A binder for this site on the S4 domain-containing protein from Anaerococcus faced a mixed surface, in which hydrophobic side chains on helices and loops lay among acidic groups and exposed backbone. Covering the nonpolar parts meant also accommodating the polar ones.

Target sequence: MEKIEFESEEIKLKDLLKATNIIPTGGLAKVIIKEEGVLLNGSPCFVAGKKLHKGDTVEFDDFSITIV

Starting minibinder, 93 residues: EPILRSATLQFLSEKHLNVFFSFENGETWHVLIREDGDKYILRFYYLQASGKLVTGTRTYLKSELPLDKNNPEKIIEKVLKAMRQFVEEYKNQ

Computed backbone of the complex, before any changes:
Amino acid sequence: MEKIEFESEEIKLKDLLKATNIIPTGGLAKVIIKEEGVLLNGSPCFVAGKKLHKGDTVEFDDFSITIV
Amino acid sequence: EPILRSATLQFLSEKHLNVFFSFENGETWHVLIREDGDKYILRFYYLQASGKLVTGTRTYLKSELPLDKNNPEKIIEKVLKAMRQFVEEYKNQ
Repeated sequence: MEKIEFESEEIKLKDLLKATNIIPTGGLAKVIIKEEGVLLNGSPCFVAGKKLHKGDTVEFDDFSITIV
Repeated sequence: EPILRSATLQFLSEKHLNVFFSFENGETWHVLIREDGDKYILRFYYLQASGKLVTGTRTYLKSELPLDKNNPEKIIEKVLKAMRQFVEEYKNQ
């Protein structure tokens, strides 16, 4: 599991995947989230526009991204 | 075969890289690659012009798919070949 710390007050889930370059296009990120989902704080999330805040952890593929 | 508009390689970390391909017909092919011991695990995302997404996963021994970080053009070429095969296999189902 590769850990990433991302500094932000607030960011949407699809924008996080783009900003980290894991899925560098917003259209693809949106479709992937809606169909495959991510783990948000250990629970499945399929909402591409989900707003994330400090302390949130997203797991996608082999990545663990914590908003700091 | 759609016309390739662009190809981009990004090194995300020591163990992760991605390659994505944009086509003039609106298709996007994305390959997320993870290094795991003596293997590469390739996650394919095939986004058709319709918006339909097809995904797949393949595992290669590094000996079967040697990726040289000092030669990014060759990485793009090899990954494009692997992704093209995935797309063709899907289309021939």

The binder met the target with residues on five strands. Each candidate carried one swap and was compared with the current lead, initially the starting design. All structures were computed, and every change in binding came from a structure prediction model's assessment of the interface rather than from measurement.

Swapping L to Y at position 53, on strand 5, was predicted to weaken binding greatly. Leucine had rested against target V31, I32 and E35. Tyrosine lost I32, and binder Y45 lost its hydrogen bond to target E36, suggesting that the larger ring disturbed its neighbours.

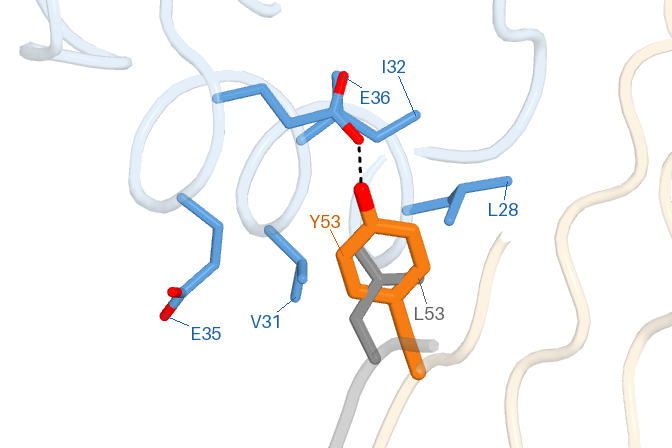
L to Y at position 53 near target V31, I32 and E35, with the old side chain gray, the new one orange and target residues blue. Only one of the repeated predictions is pictured each time, with dashes for its possible hydrogen bonds; the description keeps to bonds found in a majority of the models.

With L to A at position 32, on strand 3, predicted binding was essentially unchanged. Leucine had touched target D61 and F63, whereas alanine only grazed D61. Those contacts apparently contributed little, and the current lead kept leucine.

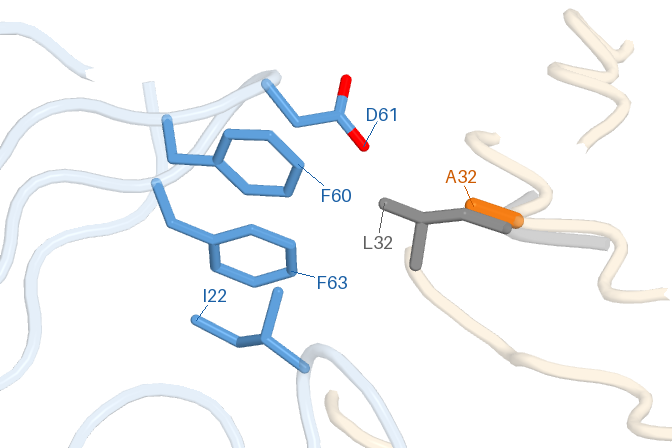
L to A at position 32, with target F60, D61 and F63.

The candidate with L to R at position 12, on strand 1, was predicted to bind far worse. Leucine had lain against target N21 and I22. Arginine gave up I22 but reached target F63, formed a salt bridge with E2 and hydrogen-bonded to the T20 backbone. Partly burying its charge may have cost more than these contacts returned.

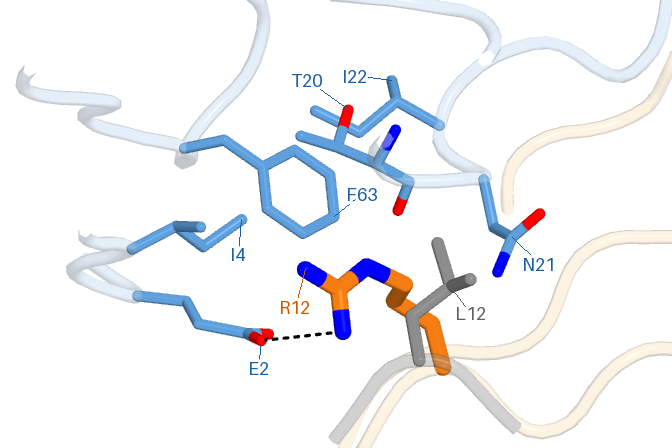
L to R at position 12, with target E2, T20, N21, I22 and F63.

On strand 4, L to I at position 47 was predicted to weaken binding. Leucine had spanned target L28 and V31, while isoleucine reached only L28. Branching next to the backbone may have fitted poorly here.

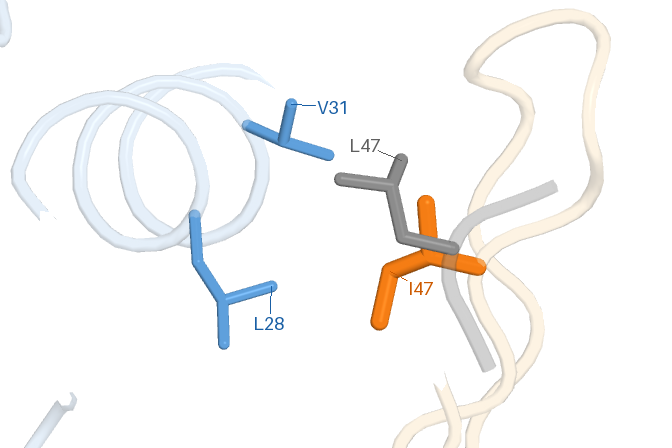
L to I at position 47, with target L28 and V31.

Swapping F to L at position 20, on strand 2, was predicted to strengthen binding, and this candidate became the current lead. Both side chains touched target P24, but binder H30 now met P24 too and replaced binder N18 in hydrogen-bonding to the target I22 backbone. The smaller residue perhaps let this target loop settle more comfortably.

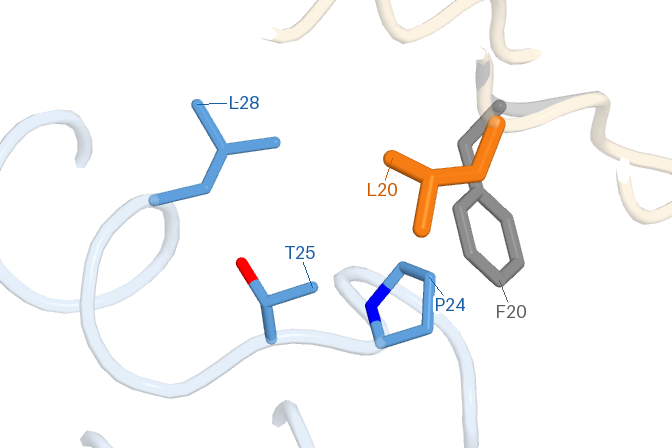
F to L at position 20, with target P24, T25 and L28.

R to N at position 34, on strand 3, left predicted binding about the same and was not kept. A salt bridge with target D62 gave way to a hydrogen bond with target D61, plausibly an even exchange.

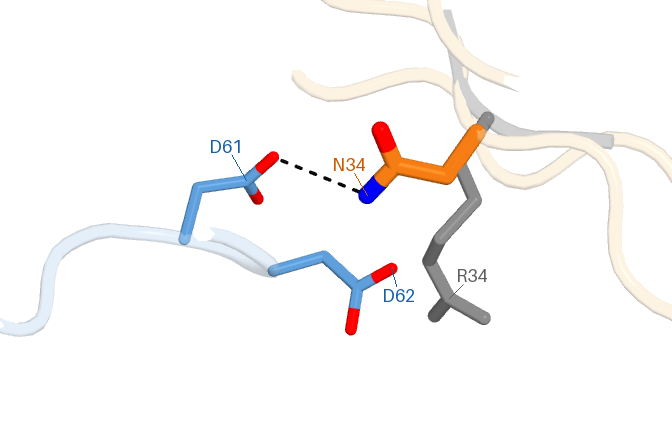
R to N at position 34, with target D61 and D62.

Much weaker binding was predicted for Y to V at position 45, on strand 4. Valine still touched target I32 but could not reproduce tyrosine's hydrogen bond to target E36. Binder T55 bonded to E36 instead, apparently without compensating, and polar contacts elsewhere were lost.

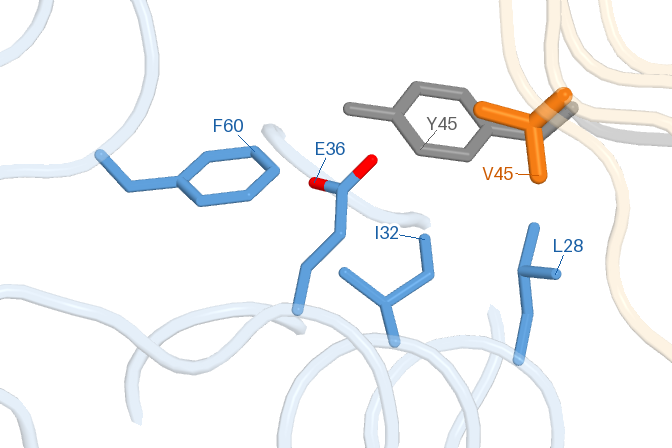
Y to V at position 45, with target I32 and E36.

H to R at position 16, on strand 2, was predicted to weaken binding sharply. Histidine had nestled among target E2, D62 and F63, hydrogen-bonding to D62. Arginine formed salt bridges with both acids, while binder R43 lost its bridge to target D61. Compact shape may have mattered more than complementary charge.

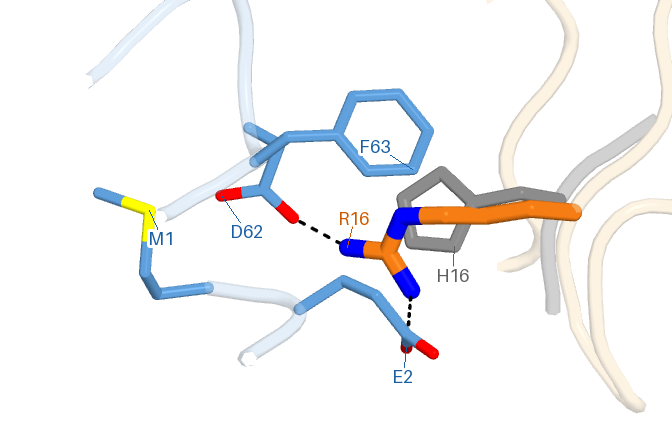
H to R at position 16, with target E2, D62 and F63.

The candidate carrying R to Y at position 43, on strand 4, was predicted to bind much worse. Arginine had formed salt bridges with target E36 and D61, which neutral tyrosine could not do. The complex could not be modelled reliably, so the new contacts remained unknown.

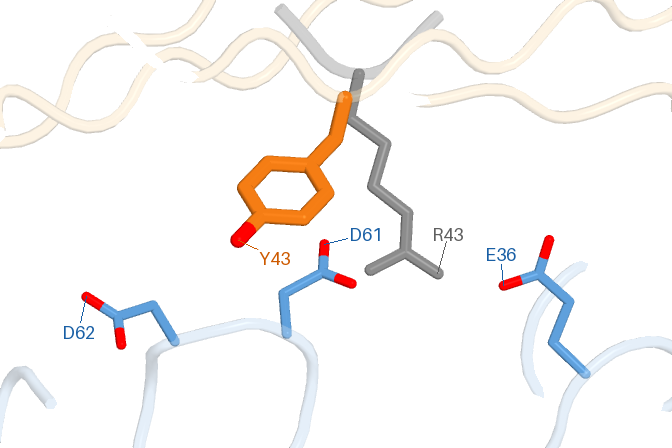
R to Y at position 43, with target E36 and D61.

Swapping L to V at position 12 was predicted to weaken binding. Valine retained target N21 and added F63, but binder H16 lost its hydrogen bond to target D62, so the cost may have been indirect.

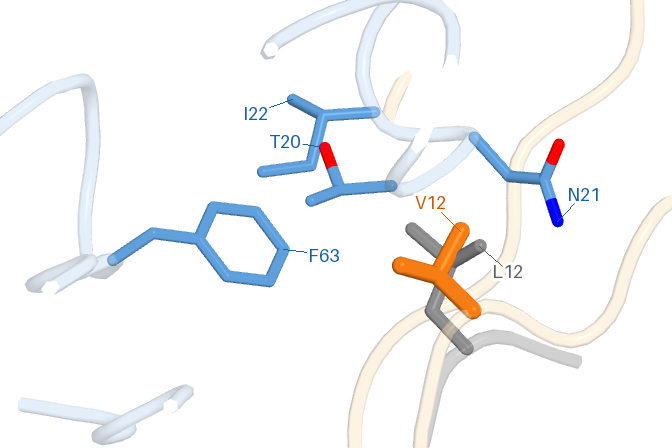
L to V at position 12, with target N21 and F63.

For L to I at position 53, the prediction was far worse binding. Isoleucine kept target V31 and I32 and added E35, while binder H16 lost its bond to target D62. These small differences did not explain so large an effect.

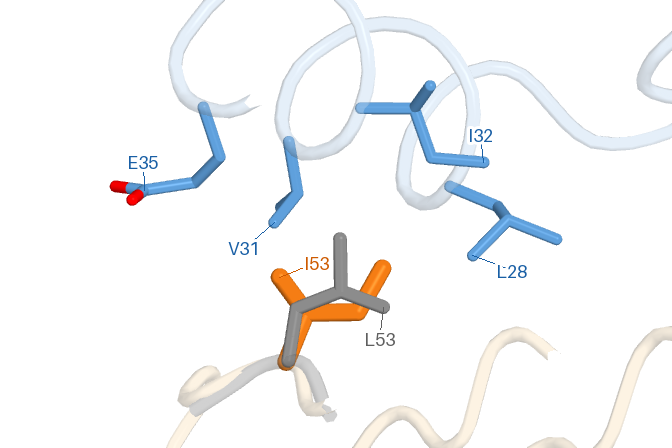
L to I at position 53, with target V31, I32 and E35.

With L to M at position 47, the candidate was predicted to bind worse. Methionine touched target L28 and V31 just as leucine had. The bond from binder H16 to target D62 disappeared, but the local contacts offered no explanation.

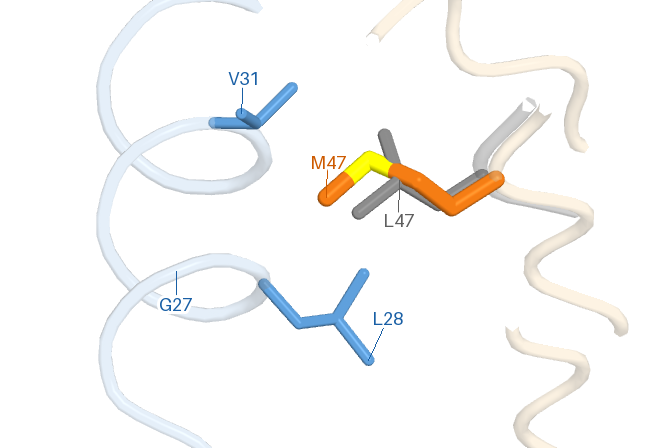
L to M at position 47, with target G27, L28 and V31.

L to Y at position 12 was predicted to weaken binding severely. Tyrosine left target N21 for I22 and F63, and binder H30 lost its hydrogen bond to the target I22 backbone. The ring may have been too bulky beside this loop.

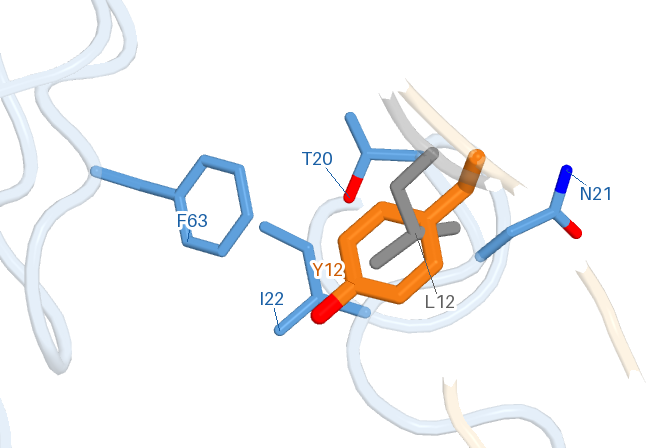
L to Y at position 12, with target N21, I22 and F63.

Weaker binding was predicted for R to N at position 43. Salt bridges with target E36 and D61 were reduced to a hydrogen bond with D61, and binder T55 replaced Y45 as a partner for E36. Short, neutral asparagine probably could not serve both acids.

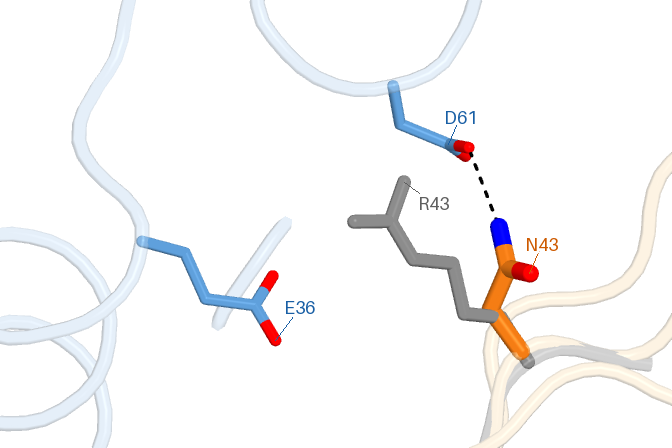
R to N at position 43, with target E36 and D61.

Swapping R to E at position 34 was predicted to weaken binding. A negative charge now sat beside target D62 in place of a salt bridge, and binder R43 and Y45 lost their polar links to target E36. Since neutral asparagine had been tolerated, repulsion was a likelier cause than the missing positive charge.

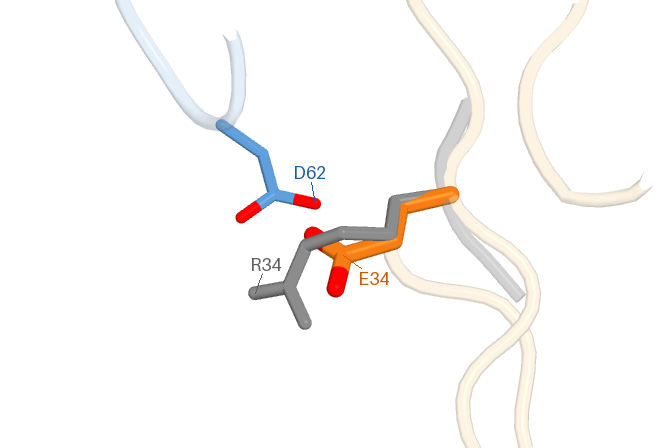
R to E at position 34, with target D62.

The candidate with H to L at position 30, on strand 3, was predicted to bind better and became the current lead. Leucine kept target P24 and L28 and added I23. Histidine's hydrogen bond to the target I22 backbone passed back to binder N18, so nonpolar packing seemingly improved without leaving that backbone unpaired.

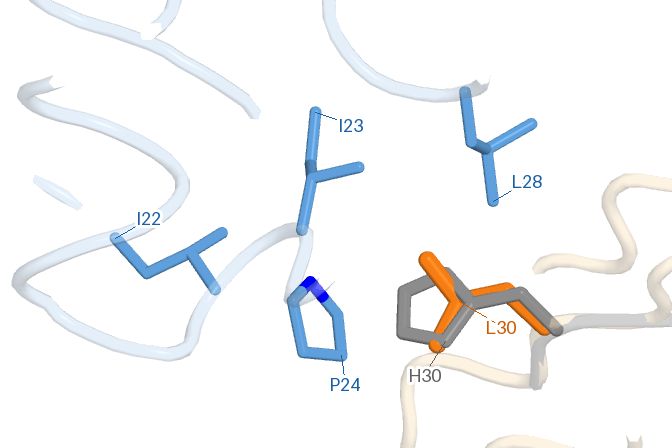
H to L at position 30, with target I22, I23, P24 and L28.

L to Q at position 47 made no appreciable difference to predicted binding and was not carried forward. Glutamine held target L28 and lost V31, as isoleucine had in an earlier background. Losing V31 was therefore unlikely to explain the isoleucine result by itself.

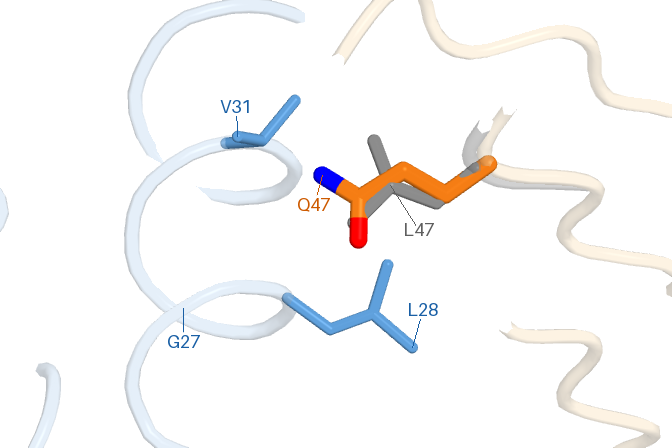
L to Q at position 47, with target G27, L28 and V31.

Swapping H to F at position 16 was predicted to weaken binding. Phenylalanine still lay against target E2, D62 and F63 but could not hydrogen-bond to D62, and binder L12 lost touch with target I22. A nonpolar ring probably suited these acidic surroundings less well.

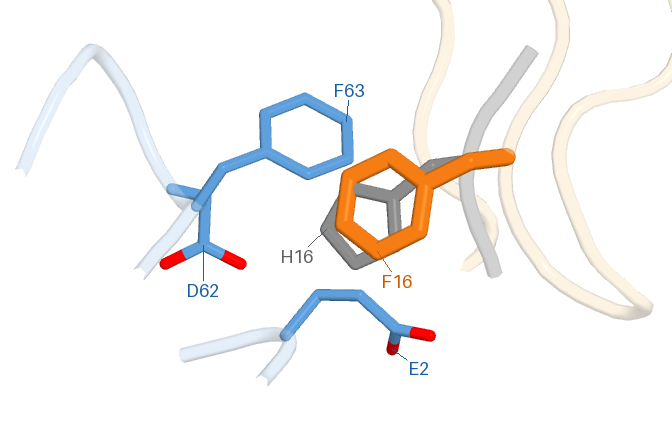
H to F at position 16, with target E2, D62 and F63.

The best design overall combined F to L at position 20 with H to L at position 30. It was predicted to bind far better than the starting design, and its interface was modelled with confidence.

Final sequence: EPILRSATLQFLSEKHLNVLFSFENGETWLVLIREDGDKYILRFYYLQASGKLVTGTRTYLKSELPLDKNNPEKIIEKVLKAMRQFVEEYKNQ

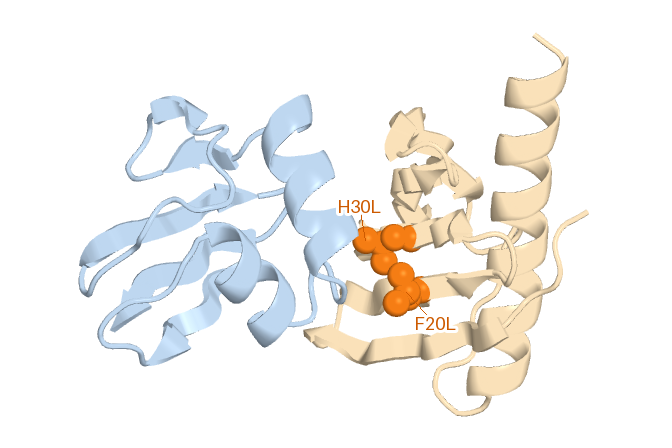
The whole final complex, with the target pale blue, the binder pale orange and the side chains that differ from the start as orange spheres.

Taken together, the predictions favored medium-sized aliphatic side chains over the target's nonpolar patch. Binder L20 and L30 covered the region around target I23, P24 and L28, with binder N18 bonding to the adjacent backbone. Leucine was also preferred at binder position 12, beside target N21 and I22, and at position 53, against target V31 and I32. Around this patch, the predictions favored particular polar partners for the target's acids: binder H16 for D62, R43 for E36 and D61, and Y45 for E36.

Binder position 32 tolerated alanine and position 34 asparagine, while position 47 accepted glutamine but fared worse with isoleucine or methionine. The predictions argued against tyrosine or beta-branched residues at positions 12 and 53, arginine at 12 or 16 despite new salt bridges, removing the polar or charged groups at 16, 43 and 45, and placing an acid beside target D62.